A patch of protein surface that mixes hydrophobic side chains, arginines and exposed backbone poses a mixed problem: a binder must bury the greasy parts without stranding charges or hydrogen-bonding groups away from water. Our target, the ditrans,polycis-undecaprenyl-diphosphate synthase of Pseudomonadota, presents such a patch, and our binder is a nanobody. Every structure and every effect on binding described here is a computed prediction, not a measurement.

Target sequence: MDGNGRWAKARHISRTLGHRKGVESAREIISACQRFNIKVLTLFAFGMENWKRPSKEVRNLFRLFYLVLRKDIARIHQDNIRLRIIGDRTIFAPALINAISDAEAMTAHNTGLVLNIAVNYSGRWDLLQAVRKVCHTHQANAMEITEAAFTEHLCLHALPEPDLFIRTGGVQRISNFMLWELAYTEFFFTPTLWPDFTSDELAGALASYAKCERRFGLTGDQLG

Starting nanobody: QVQLVESGGGLVQAGDSLRLSCAASGLTLSTYYMGWFRQAPGREREFVASIRWSTGTTYGTDSVKGRFAISRDNAKNTMYLQMNSLKPEDTAVYYCAAWRVKDDYGIVDYWGQGTQVTVSS

Predicted starting complex, target first:
Amino acid sequence: MDGNGRWAKARHISRTLGHRKGVESAREIISACQRFNIKVLTLFAFGMENWKRPSKEVRNLFRLFYLVLRKDIARIHQDNIRLRIIGDRTIFAPALINAISDAEAMTAHNTGLVLNIAVNYSGRWDLLQAVRKVCHTHQANAMEITEAAFTEHLCLHALPEPDLFIRTGGVQRISNFMLWELAYTEFFFTPTLWPDFTSDELAGALASYAKCERRFGLTGDQLG
Amino acid sequence: QVQLVESGGGLVQAGDSLRLSCAASGLTLSTYYMGWFRQAPGREREFVASIRWSTGTTYGTDSVKGRFAISRDNAKNTMYLQMNSLKPEDTAVYYCAAWRVKDDYGIVDYWGQGTQVTVSS
Repeated sequence: MDGNGRWAKARHISRTLGHRKGVESAREIISACQRFNIKVLTLFAFGMENWKRPSKEVRNLFRLFYLVLRKDIARIHQDNIRLRIIGDRTIFAPALINAISDAEAMTAHNTGLVLNIAVNYSGRWDLLQAVRKVCHTHQANAMEITEAAFTEHLCLHALPEPDLFIRTGGVQRISNFMLWELAYTEFFFTPTLWPDFTSDELAGALASYAKCERRFGLTGDQLG
Repeated sequence: QVQLVESGGGLVQAGDSLRLSCAASGLTLSTYYMGWFRQAPGREREFVASIRWSTGTTYGTDSVKGRFAISRDNAKNTMYLQMNSLKPEDTAVYYCAAWRVKDDYGIVDYWGQGTQVTVSS
């Protein structure tokens, strides 16, 4: 979800309004994922590198996150969506922690779309926190640490690895999102800024994914 | 220039009491919550208790309810955590924290360095 600030700057409006438009795009994409029978959607909402932004902007982003969470949770639950908030919660004030915990508890048994929202997340942080947890449980013998033992401590360990990574905003990089999980993921990069990313744009990314899968299934010679 | 300095941690036996202190400097506390968080080995930092500085109103997590009491001394800009009936599961680094009343649904603005509390069985 990249380009909210640049989208707002290009239109001579506040960054706060740009972020509000980004929320509307997220709602549309969540609804589209349900229509397309997507099983898991993960949105990268706030990365750890975003602490470089002005403190007032960061506070407004967290205020917006809290308000959107409170406003939308009933609809999310009604739509049978299982909500998970992934990232480092250790810096959140108690009211935000409680709002997250309540939302996760309300939707925990839902069986539809699994929606992960990454807030204060980075791939490097996720790996390091998993290392610390596995070392704590295997104190006496590092040689017994298996891939399975390690991966069960990753934020997304119970879910399938992602099939498709979509990056908006005209850059072609992971930007410290999921690292371990992306080993076999197809990447789709678009210059479209996140507030302009529609269900049609998503359908195009899915079509591109399906086309890549068929080409690999046939052989490279058929692509010429 | 804002500093939060914890003291009073140590090694104690199960059932004992400790009192933690947090001295605040460089901050006008009347518009802040102050609070205590803790982090046990291999676990995430978790909220323990807080106080709204201007009113003295307190809040606490269920796991310490009835055993821990938070208080403040306005004259010294110091917050306290009285920990009674300590259990081994209370073993953690305890952090002092401050956040604005206006942003109580956001993030913590200031953290201390932490003080170790170890409760042996």

Residues are numbered sequentially along each chain, not by an antibody scheme. At the start, binder framework residues F37 and F47 rest on target P94, and binder R45 on target T90. The other contacts come from the CDR3 loop, where all replacements lie unless noted. Each mutant is built on, and compared with, the baseline, the best design so far.

We begin with D104Y and G106L. Binder D104 only grazes target A93 through L96, while G106 forms a backbone hydrogen bond with target A93. Predicted affinity rises, and this mutant becomes the baseline. Y104 lies against target R59, and L106 keeps the backbone bond while reaching target F62, R63, Y66 and L96. Binder Y105 shifts from target R63 and Y66 to A95. Added nonpolar contact may explain the gain, though neither replacement can be credited alone.

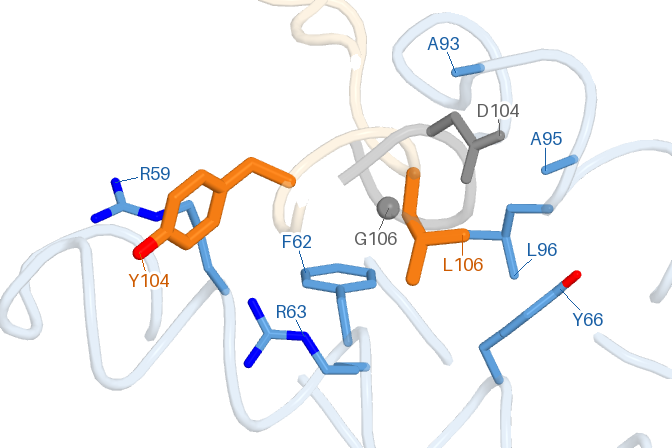
D104Y and G106L, with old side chains in gray, new ones in orange, and target residues including R59, F62 and Y66 in blue. The close-ups each come from a single predicted structure, whose polar contacts are dashed; the discussion ignores those that don't recur across predictions.

Now consider W99L and I107L. Binder W99 covers target A93 and P94, and I107 sits among the target aromatics W51, F62 and F92. The mutant underperforms badly in silico. It has no reliable docked position, so its contacts cannot be read, but leucine plausibly cannot cover the surface that the broad indole does.

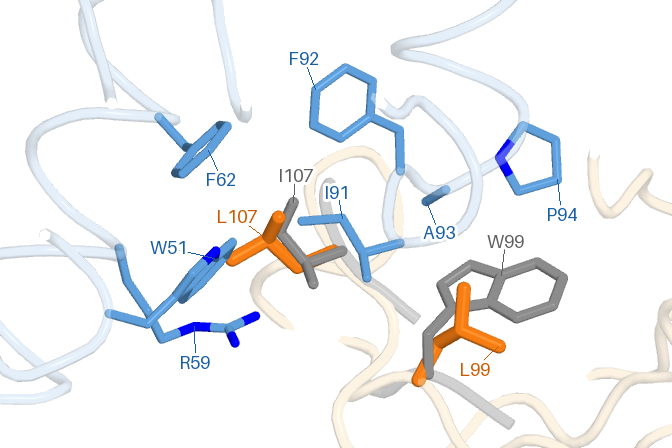
W99L and I107L near target W51, F62, A93 and P94.

Y104L and I107P alter the tyrosine lying on target R59 and the isoleucine touching target W51, F62 and F92. Predicted affinity falls steeply. No convincing complex emerges; proline restricts the backbone and may distort the loop.

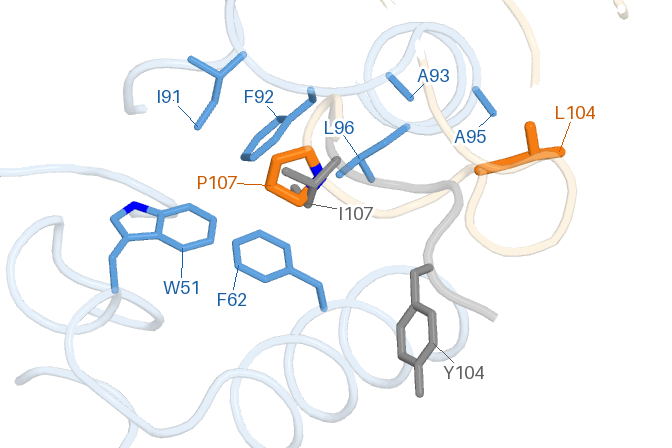
Y104L and I107P beside target W51, F62, F92 and A95.

In Y104V with L106R, the same tyrosine changes along with the leucine that meets target F62, R63, Y66 and L96. This is expected to be a much weaker binder. Its placement is uncertain, but a long cation would probably be unwelcome near target R59 and R63.

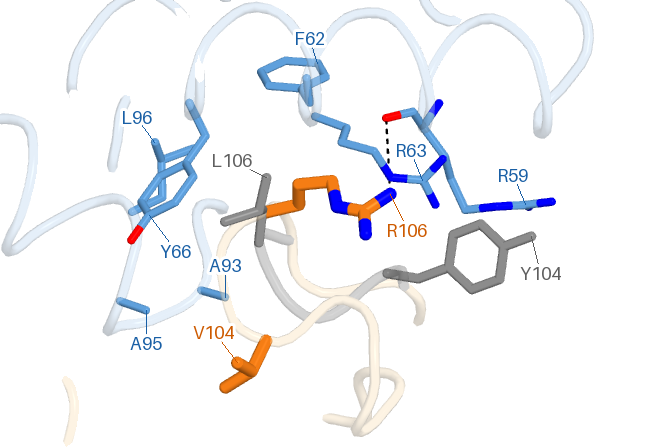
Y104V and L106R with target R59, F62, R63 and Y66.

Y104E and L106Y revisit those positions, which face target R59 and the surface around target F62, respectively. The pair is predicted to diminish binding greatly. Again no binding mode can be trusted. A rigid ring may be too bulky at 106, although losing Y104 could matter too.

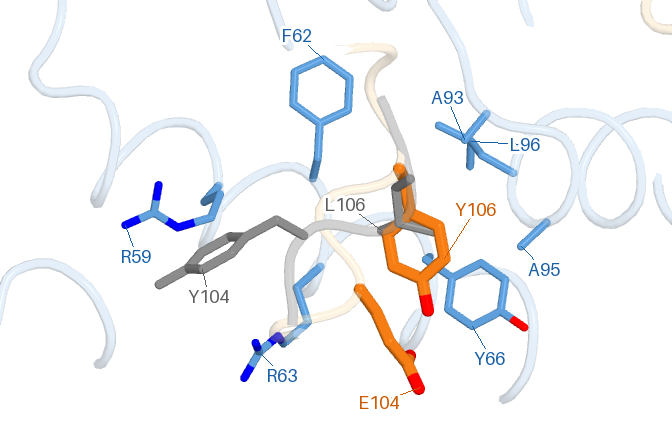
Y104E and L106Y amid target R59, F62, Y66 and L96.

Next come Y59F, in CDR2, and Y105N. Binder Y59 has no lasting contact with the target, whereas Y105 leans on target A95. The mutant underperforms in silico. F59 stays out of contact, N105 merely brushes target A93, and binder V108 loses its packing there. A short polar side chain at 105 may support the loop less well than a large one.

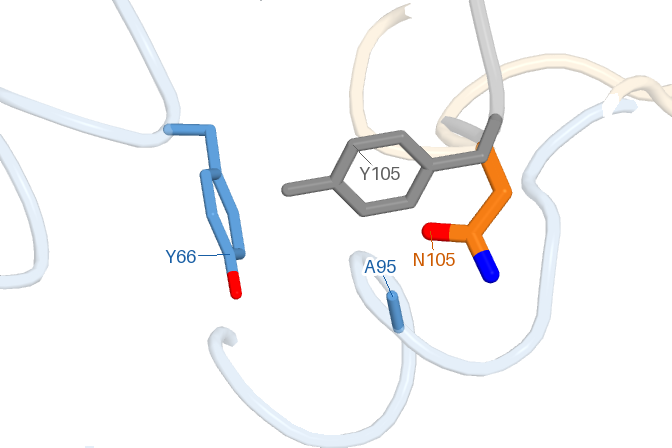
Y105N next to target Y66 and A95.

Y104K and I107L replace the ring on target R59 and the isoleucine among target W51, F62 and F92. Predicted affinity falls. L107 retains those aromatic partners, but K104 hardly reaches target R63, while binder L106 loses target F62 and binder V108 no longer packs against target A93. Lysine near arginines is a likely liability, and the altered branching at 107 may also shift the loop.

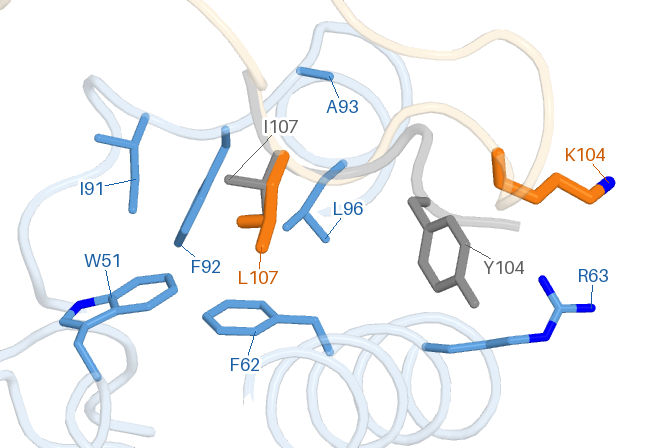
Y104K and I107L with target W51, F62, R63 and F92.

With Y104H and L106V, the contacts at stake are the tyrosine's with target R59 and the leucine's with target F62, R63, Y66 and L96. The combination is predicted to be harmful. H104 skims target A93 and A95, and V106 keeps only target F62 and the backbone bond. Binder Y105 gains target Y66, and binder I107 trades target F92 for I91, apparently too little compensation.

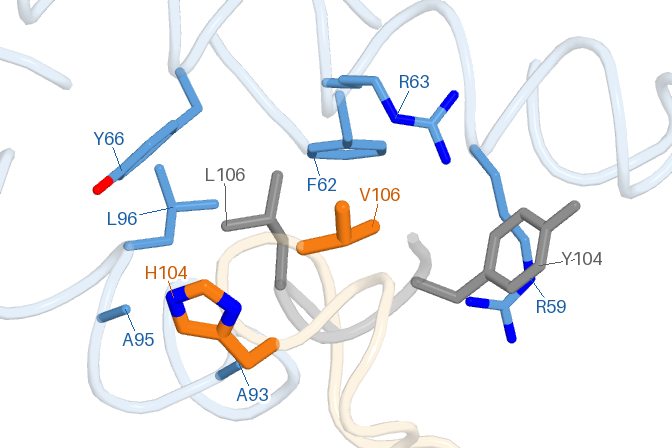
Y104H and L106V near target R59, F62, A93 and A95.

Y105P and L106G change the tyrosine resting on target A95 and the leucine spanning target F62, R63, Y66 and L96. A far weaker binder is expected, and it cannot be placed with confidence. Since the starting design docks with glycine at 106, suspicion falls on the proline, or on removing both large side chains together.

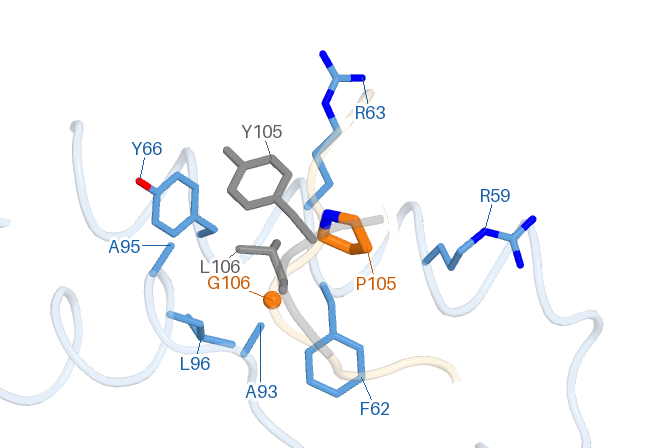
Y105P and L106G alongside target F62, Y66, A95 and L96.

Y59E and L106S pair the noncontacting CDR2 tyrosine with that same leucine on target F62 and its neighbors. The mutant outperforms the baseline in silico, and both replacements are carried forward. S106 keeps the bond to target A93 and adds a hydrogen bond to the backbone of target R59. Binder D103 gains a salt bridge with that arginine, and binder R45 bonds to the backbone of target T90, although binder W99, Y104 and I107 each lose some packing. A small hydroxyl side chain may let the loop settle differently. Binder E59 makes no steady contact, so the contacts do not explain any contribution from it.

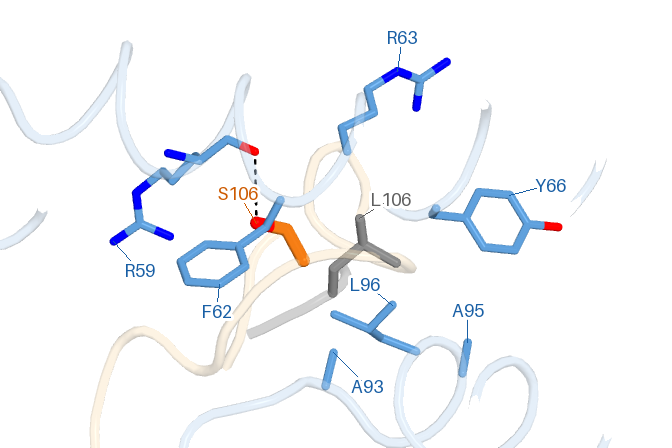
L106S with target R59, F62, R63 and A93.

In this baseline, binder Y105 touches target Y66 and A95, and binder I107 touches target R59, F62 and I91. The replacements are Y105M and I107F. Together they are predicted to boost binding greatly, giving a new baseline. F107 keeps the isoleucine's partners and adds target W51 and V58, while M105 lies along target R63 and Y66. The hydrogen bonds just gained disappear, but binder E44, W99 and S106 pick up packing on target T90, A93 and F62, respectively. The phenyl ring probably fills the hydrophobic hollow more completely, though flexible methionine may share the credit.

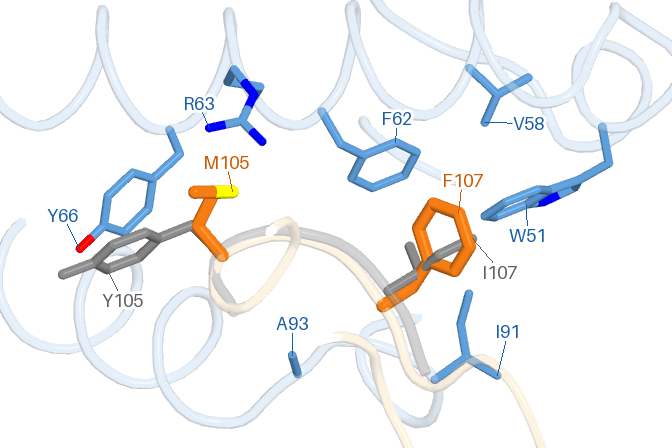
Y105M and I107F among target W51, V58, F62, R63 and Y66.

Y104Q and F107Y act on the tyrosine, now against target Y66 and A95, and on the phenylalanine in the hollow by target W51. Predicted affinity drops. Y107 has the same partners as F107, but Q104 makes only glancing contact and binder M105 loses target R63. A salt bridge appears between binder E44 and target K133. The cost may come from burying a hydroxyl, from losing the ring at 104, or both.

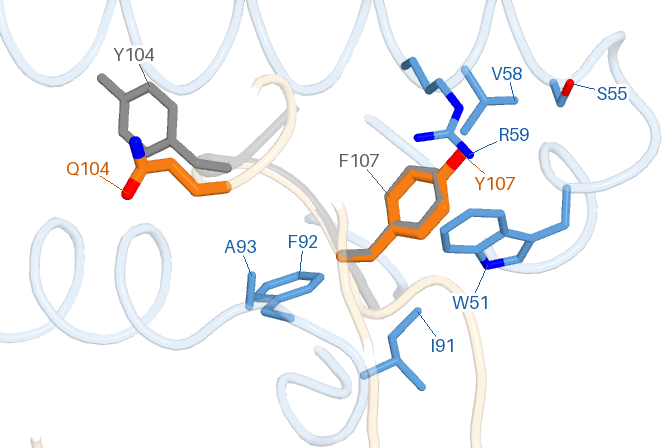
Y104Q and F107Y with target W51, V58, R59 and I91.

Take D103Y with Y104K. Binder D103 forms salt bridges with target R59 and R63, and Y104 rests on target Y66 and A95. This mutant is expected to be a weaker binder. Y103 lies against target R59 but cannot balance its charge, K104 scarcely touches the target, and the backbone of binder K102 loses its hydrogen bond to target R63. Making the loop more positive probably suits these arginines poorly.

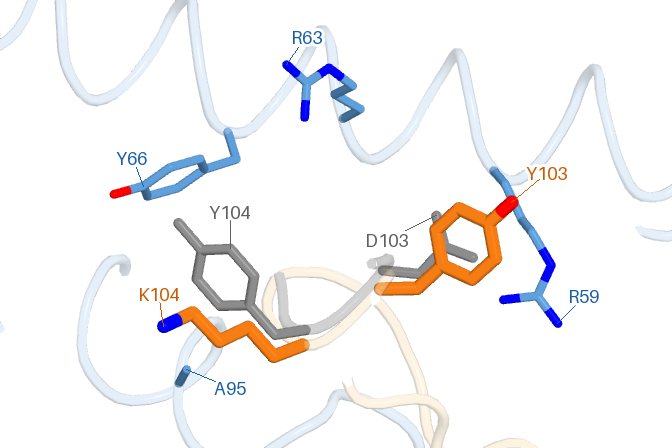
D103Y and Y104K facing target R59, R63, Y66 and A95.

D103S and S106A change the aspartate paired with target R59 and R63 and the serine against target F62. They are predicted to be very harmful. A106 preserves the serine's contacts, whereas S103 has no stable partner. The links from binder K102 to target R63 and from binder D109 to target R59 also vanish. This points to the missing carboxylate, though a role for the serine hydroxyl is not excluded.

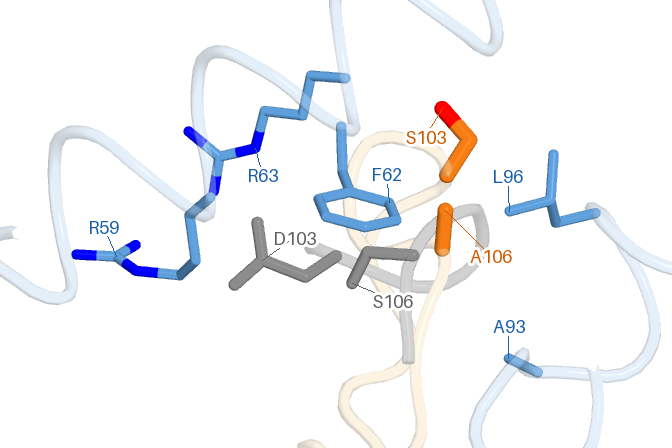
D103S and S106A near target R59, F62, R63 and A93.

Y104I and S106N replace the ring on target Y66 and A95 and the serine on target F62. Predicted affinity falls sharply. N106 adds hydrogen bonds to the backbone of target R59 and R63, yet I104 makes little contact, and binder K102, D103 and M105 all lose their hold on target R63. New hydrogen bonds seem not to repay a disrupted network around that arginine.

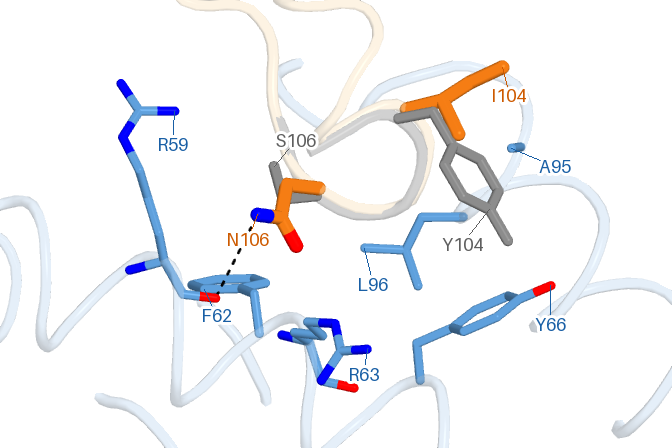
Y104I and S106N beside target R59, F62, R63 and Y66.

Turn to V108K and D109G. Binder V108 bonds backbone to backbone with target I91, and D109 forms a salt bridge with target R59. The mutant underperforms by a wide margin in silico and has no dependable bound arrangement. Removing an acid while adding a base near the arginine is a plausible cause, as is a loop loosened by glycine.

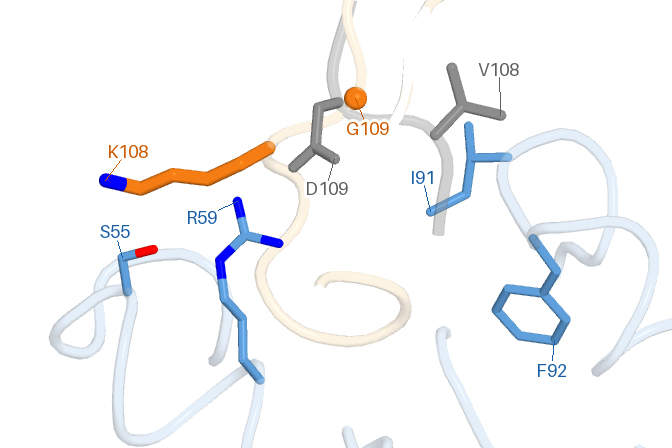
V108K and D109G laid onto the baseline's pose, with target S55, R59, I91 and F92.

The best design overall carries Y59E, D104Y, Y105M, G106S and I107F. It has a confidently modelled interface and is expected to be a much stronger binder than the starting nanobody.

Final sequence: QVQLVESGGGLVQAGDSLRLSCAASGLTLSTYYMGWFRQAPGREREFVASIRWSTGTTEGTDSVKGRFAISRDNAKNTMYLQMNSLKPEDTAVYYCAAWRVKDYMSFVDYWGQGTQVTVSS

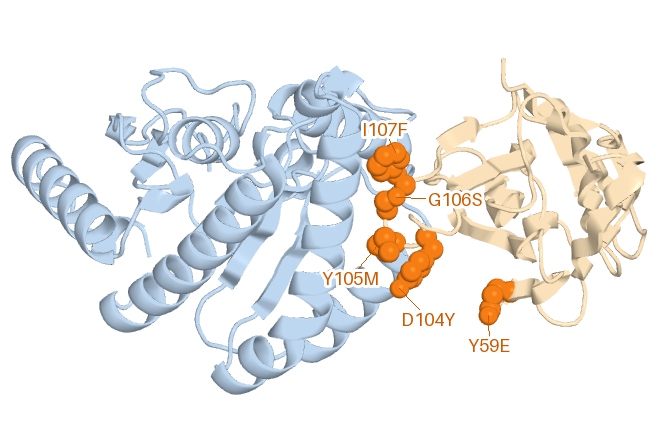
The final complex, with the target in pale blue, the binder in pale orange, and side chains that differ from the start as orange spheres.

For this target, the predictions favor a CDR3 that combines hydrophobic packing with acidic partners for the arginines. They favor phenylalanine at binder 107, against target W51, V58, F62 and I91, with tyrosine at 104 and methionine at 105 around target Y66. Aspartates at binder 103 and 109 meet target R59, with D103 also reaching target R63. Serine is preferred at 106, though leucine is accommodated, and the backbones of binder 106 and 108 bond to target A93 and I91. Binder W99, F37 and F47 supply aromatic cover for target P94.

Because the replacements come in pairs, each single preference remains an inference. With that caution, the predictions argue against proline at binder 105 or 107, arginine, tyrosine or asparagine at 106, shrinking W99, giving up Y104, and any change that removes the acids at 103 and 109 or brings more positive charge toward the target's arginines.